A loop tyrosine is the landmark of this site, with side chains from two binder helices gathered around it. The target is adenine phosphoribosyltransferase from Flavobacteriaceae, and the binder is a three-helix miniprotein of 63 residues. However plausible they look, the structures and binding effects here are computed, not measured.

Target sequence: MTIDAITTIEECRKVLTSEIKTFPDWPEKGVNFKDVQSILFNPELASITSHYLKELLPKNKKNEYEFNKILCFDARGFLFGFDLAKIANAPMILARKPGKLPGELITQTFQKEYGTDEIQVQEGLIKPGDKVLIHDDLLATGGTAGAAAEIILKCGAQIAGFNFIMDLTFLPGRKELQKYVPNHKIKALLEF

Starting binder: MSKREEKFLEYLYKVFERAKENGKSDSDIKFILFYFANTYFDYYDADKEFKKQAVKFIKELFQ

In silico complex, binder last:
Amino acid sequence: MTIDAITTIEECRKVLTSEIKTFPDWPEKGVNFKDVQSILFNPELASITSHYLKELLPKNKKNEYEFNKILCFDARGFLFGFDLAKIANAPMILARKPGKLPGELITQTFQKEYGTDEIQVQEGLIKPGDKVLIHDDLLATGGTAGAAAEIILKCGAQIAGFNFIMDLTFLPGRKELQKYVPNHKIKALLEF
Amino acid sequence: MSKREEKFLEYLYKVFERAKENGKSDSDIKFILFYFANTYFDYYDADKEFKKQAVKFIKELFQ
Repeated sequence: MTIDAITTIEECRKVLTSEIKTFPDWPEKGVNFKDVQSILFNPELASITSHYLKELLPKNKKNEYEFNKILCFDARGFLFGFDLAKIANAPMILARKPGKLPGELITQTFQKEYGTDEIQVQEGLIKPGDKVLIHDDLLATGGTAGAAAEIILKCGAQIAGFNFIMDLTFLPGRKELQKYVPNHKIKALLEF
Repeated sequence: MSKREEKFLEYLYKVFERAKENGKSDSDIKFILFYFANTYFDYYDADKEFKKQAVKFIKELFQ
């Protein structure tokens, strides 16, 4: 199936799953690395990816987005997150590792199997009553996205949903995020 | 190798085992492991030595 023939999200999923393998022999010979880079290296793939990520965004019955801000993660989450922010006409909030953002910061600590991590967001970007969409490239354990959810809640705002490019369904990330929103508000374009 | 790096490789092994148990193909598991490792490398600014060690570790899982 060619990119021009894609008319459904299911067709998009098939093409992306097949095409994401476009970086042969990296990092070494005999390895077929799949990465967001392979999507970015083909502008037609990038466009269709952005389109179907947008189709997964939460809307009310009036066809209006159920969020007024989008929070995206350093650095692969920024790539399509910026497109989604423009499409939804929503301010984009950067969530970054320590040392990358200026000004007064909100820091959230979270545990991983291999250590404790932190994410940071600038103060004043999230206001009480905001409805914030969380976007990232990958859902694995849900730790990073959950940390952003905690920041949003501390600001007196609501989590509108989660939007991912890829979900590693054999890991507990989706279940972890259900602490914050119902399962139907956790969307991923691809499942592995 | 640092303690965090050792724990990360141990975690990669756990992910490998769980993916195998869930019937993922070797091609899909390689993708998942290298994607996850690259996420780690970017977040912690991994040096070239650890990147080589991690790539070698992942490849050896399939030998």

Each mutant is built on the best design so far and compared with it, and all mutations are in the binder.

As a variant of the starting design, T39->R is predicted to be a far stronger binder. On helix 2, the threonine hydrogen-bonds to the target's R76. The arginine lies against target residues R76, D137 and L138 and forms salt bridges with D136 and D137. A long, positive side chain reaching this acidic pair probably explains the gain. Nearby, the binder's D42 picks up a salt bridge to the target's R76. The mutation is kept.

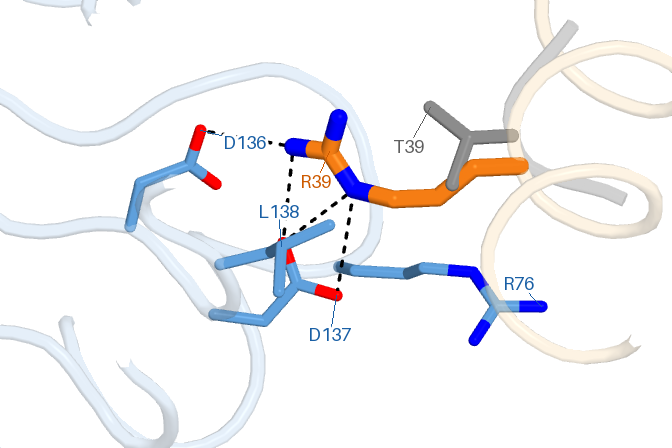
T39->R, with the old side chain gray, the new one orange, and target residues R76, D136, D137 and L138 blue. Throughout, dashed lines are the polar contacts of just the one model drawn; the discussion ignores those that don't recur across predictions.

In the D42->L mutant, the modelled interaction is greatly weakened. Leucine gives up that new salt bridge from helix 2 and only grazes the target's K97. This basic patch seems to prefer a carboxylate to a hydrocarbon, and D42 stays.

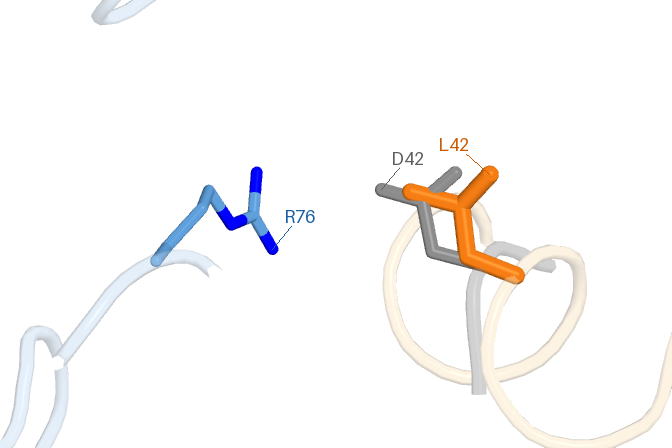
D42->L beside the target's R76.

Incorporating Y11->A and R39->K is expected to reduce affinity sharply. Lysine still pairs with the target's D136 and D137 but no longer rests against its R76. On helix 1, alanine keeps contact with the target's Y114, the landmark tyrosine, and loses its neighbor E113. Either loss of packing could matter, and neither mutation is adopted.

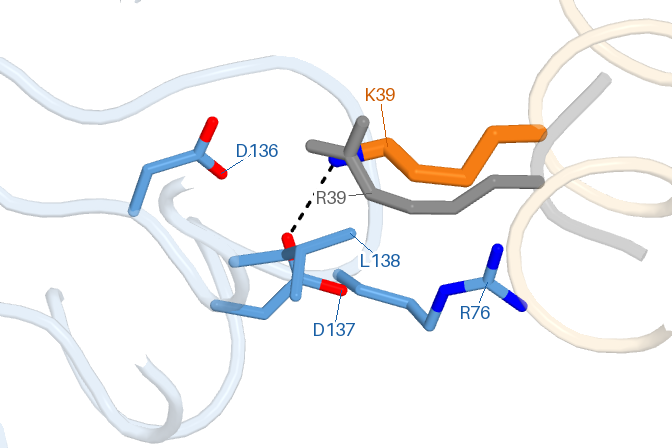
R39->K among target residues R76, D136, D137 and L138.

In silico, Y11->L, F31->E, I32->T and Y35->W together should lower affinity substantially. Leucine preserves the partners of position 11, but helix 2 changes more. Position 31 trades the target's hydrophobic I20, M166 and F192 for a salt bridge with its K34, and threonine loses the target's F170. Tryptophan retains only the target's M166, giving up the tyrosine's hydrogen bond to D137. Thinner hydrophobic contact is a likely cost, and the set is dropped.

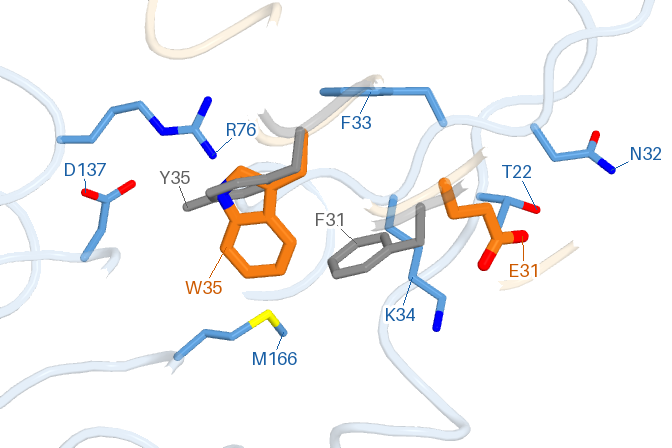
Y35->W and F31->E, with target residues including F33, K34, D137 and M166.

Bearing F8->P, R18->Q, A19->K and V55->S, the binder is predicted to bind far less strongly. Beforehand, F8 touches the target's Y114, R18 and A19 its F170, and V55 its P27 and E28. The mutant cannot be placed reliably, so its contacts are unknown. Proline may disrupt helix 1, though any of these mutations could contribute. None is kept.

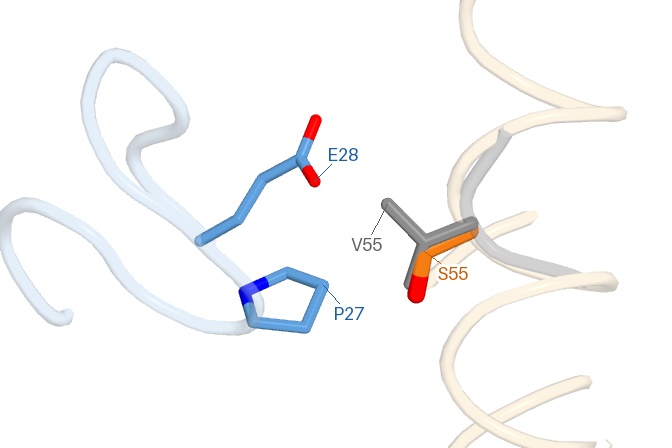
V55->S, overlaid on the earlier design's pose, near target residues P27 and E28.

Computed for R18->L, N22->R, K24->L and R39->S: weaker binding. The first three new side chains all contact the target's F170, and R22 also hydrogen-bonds to its T169. Serine, like the original threonine, hydrogen-bonds to the target's R76 without engaging D136 or D137, and the binder's D42 loses its salt bridge. The lost charge pairs plausibly outweigh the additions, and the best design so far stands.

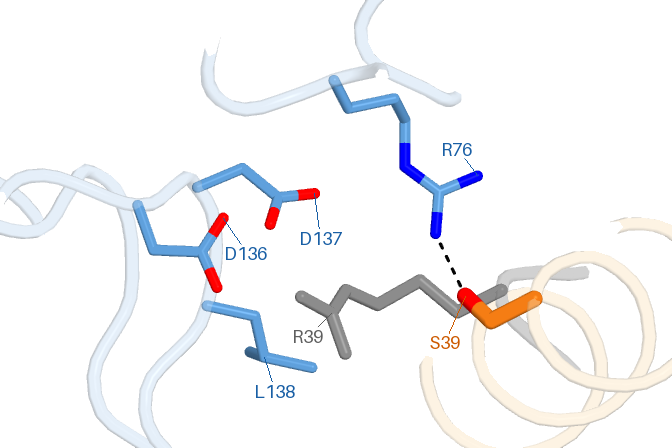
R39->S with target residues R76, D136, D137 and L138.

The mutant combining K24->L and V55->T is predicted to be a much weaker binder. K24, in the loop after helix 1, leans on the target's F192, while V55 on helix 3 meets its P27 and E28. No dependable arrangement emerges to show what replaces these contacts, and both mutations are discarded.

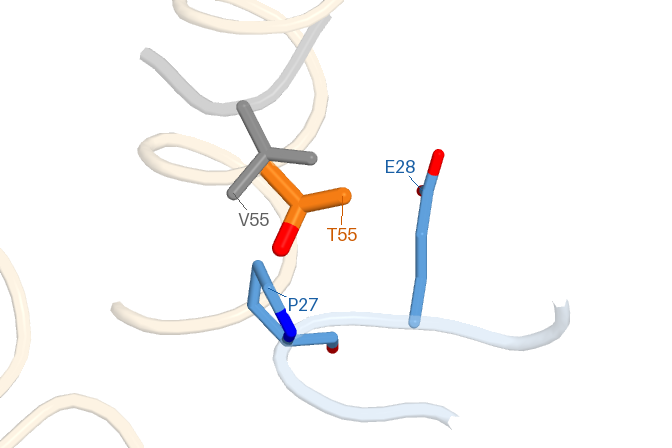
V55->T, superimposed on the earlier design's pose, beside target residues P27 and E28.

With A19->Q alone, the computed interaction is greatly weakened. This helix 1 alanine sits against the target's F170. The mutant's placement is uncertain, but a reasonable inference is that a long polar side chain fits poorly where a methyl group sat, which would also apply to the earlier lysine. A19 stays.

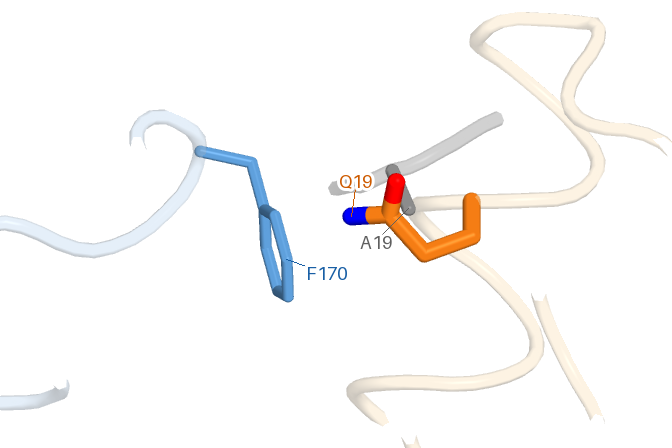
A19->Q next to the target's F170.

Incorporating K24->L by itself is expected to reduce affinity severely. The lysine that touches the target's F192 is gone, and again no trustworthy complex results. Yet the same leucine packed against the target's F170 and F192 when accompanied by R18->L, N22->R and R39->S. Its effect apparently depends on context, and the contacts do not explain it. K24 is retained.

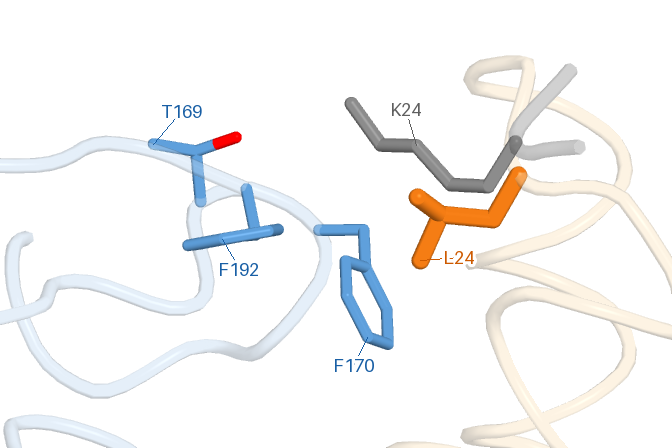
K24->L, laid over the earlier design's pose, with target residues T169, F170 and F192.

In silico, Y43->E with F62->L should raise affinity. Near the end of helix 2, glutamate keeps the backbone hydrogen bond to the target's K97, loses the tyrosine's hydrogen bond to the backbone of its E118, and gains a salt bridge with its K112. Position 62 on helix 3 has no lasting target contact either way. The new charge pair is the more visible explanation, although an effect of leucine within the binder cannot be excluded. Both mutations are carried forward.

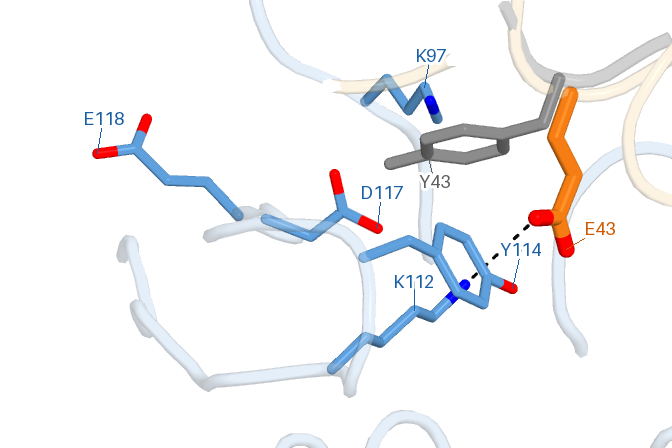
Y43->E amid target residues K97, K112, Y114, D117 and E118.

Bearing F8->S and F36->I, the binder is modelled to bind less strongly. Serine still touches the target's Y114, but has no ring to lay against it. On helix 2, position 36 shifts from the target's L138 and A140 to its L168. The binder's R4 also loses a salt bridge to the target's D117. A looser hold on the Y114 region may be responsible, and the pair is set aside.

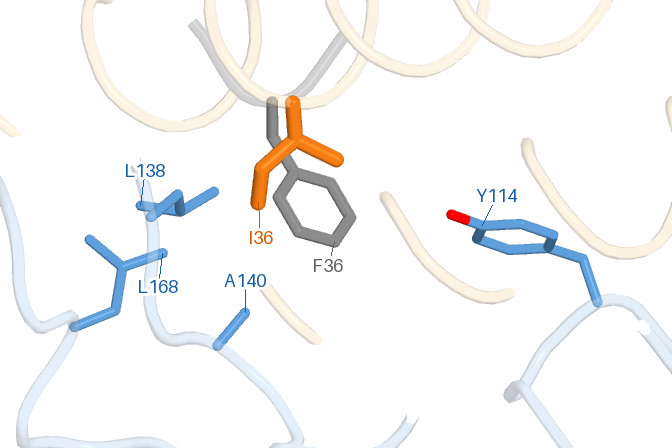
F36->I with target residues Y114, L138, A140 and L168.

Computed for R18->W, F31->I, F34->M and R39->D: far weaker binding. The mutant has no convincing bound position. Of the residues replaced, R18 holds the target's F170, F31 covers a patch including its I20, M166 and F192, and F34 meets its F33. Aspartate at 39 would put negative charge near the target's D136 and D137, a likely penalty that is not tested separately. Nothing is kept.

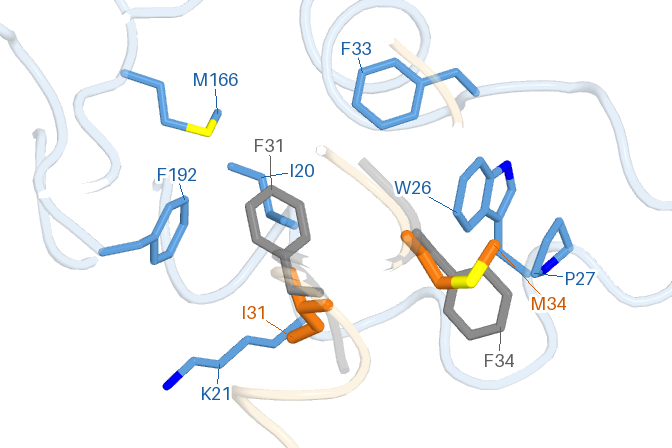
F31->I and F34->M, with target residues including I20, W26, F33, M166 and F192.

As a variant of the best design so far, S27->E is predicted to be a weaker binder. Early in helix 2, serine only brushes the target's K21, whereas glutamate packs against it, though without a salt bridge. These contacts do not account for the decline, a reminder that opposite charges side by side guarantee nothing. S27 remains.

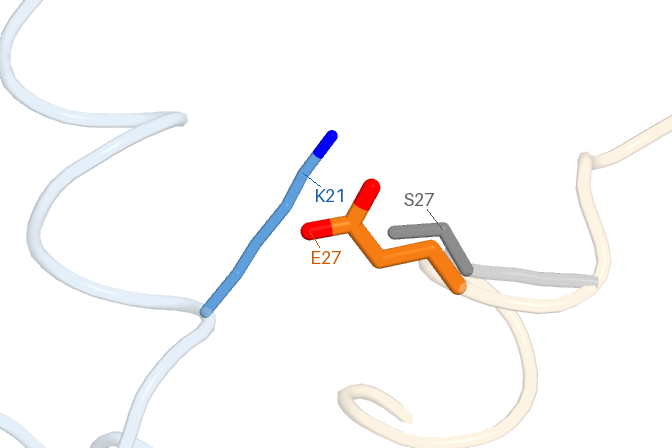
S27->E beside the target's K21.

In the mutant with N22->R, F34->N, F36->L and F57->H, the predicted interaction is strengthened. Arginine maintains contact with the target's F170. Position 34 leaves the target's F33 to pack against and hydrogen-bond with its W26, which the binder's I58 now touches too. Position 36 moves from the target's L138 and A140 to L168, while position 57 on helix 3 makes no persistent target contact. Engaging W26 may be what helps, but no mutation can be credited alone. All four are kept.

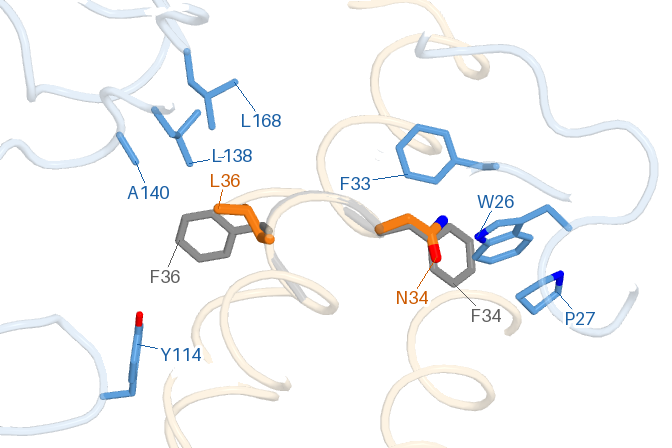
F34->N and F36->L, with target residues including W26, F33, L138, A140 and L168.

Incorporating K7->F, Y11->T, L36->I and Y44->N is expected to reduce affinity greatly. Positions 7 and 36 keep their respective target partners, Y114 and L168. Threonine retains the target's E113 but loses its Y114 and T141. On helix 2, asparagine forfeits Y44's hydrogen bond to the target's D117 and scarcely reaches its K97 and Y114. Removing both tyrosines from around Y114 is the probable cost, and the set is rejected.

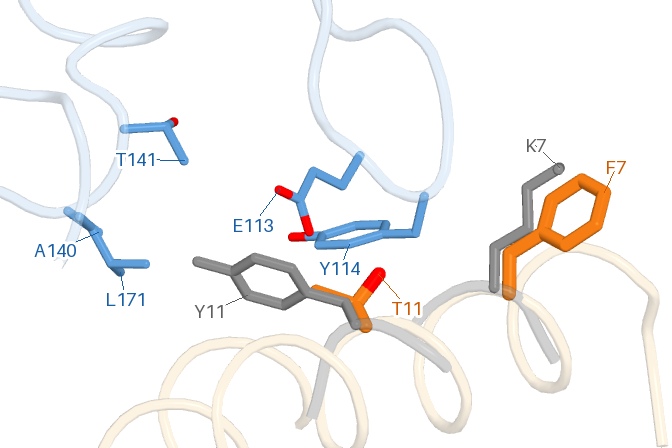
Y11->T and K7->F, with target residues including E113, Y114 and T141.

The best design overall carries N22->R, F34->N, F36->L, T39->R, Y43->E, F57->H and F62->L. It is predicted to bind far better than the start, with a confidently modelled interface.

Final binder: MSKREEKFLEYLYKVFERAKERGKSDSDIKFILNYLANRYFDEYDADKEFKKQAVKHIKELLQ

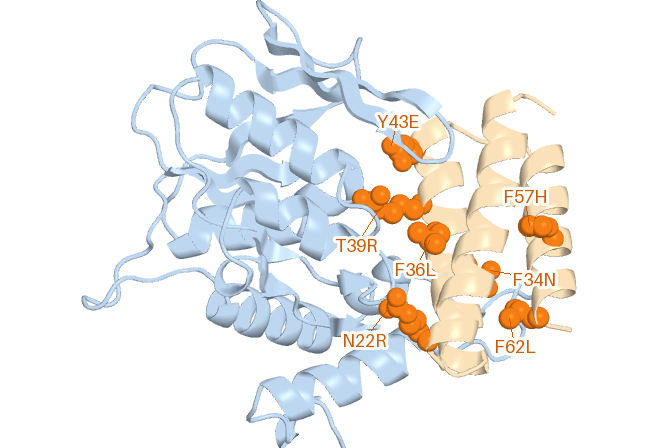
The whole final complex, with the target pale blue, the binder pale orange, and side chains that differ from the start as orange spheres.

The predictions favor a binder whose helix 2 matches the target's charges. The clearest cases are arginine at 39, facing the target's D136 and D137, and aspartate at 42, facing its R76. Glutamate at 43 near the target's K112 and asparagine at 34 against its W26 are also favored, though only as parts of combinations.

Around these polar contacts, the models prefer aromatic side chains at binder positions 8, 11 and 44 enclosing the target's Y114. They also prefer the binder's F31, I32 and Y35 over the target's hydrophobic M166, L168 and F192, with both preferences resting on grouped mutations. Single mutations support keeping a small alanine at 19 against the target's F170, lysine at 24 by its F192, and serine at 27 by its K21. The changes to avoid, by these predictions, are removing the charge pairs at 39 and 42, shrinking the aromatic cluster, crowding position 19, and making the hydrophobic face of helix 2 polar at 31 and 32.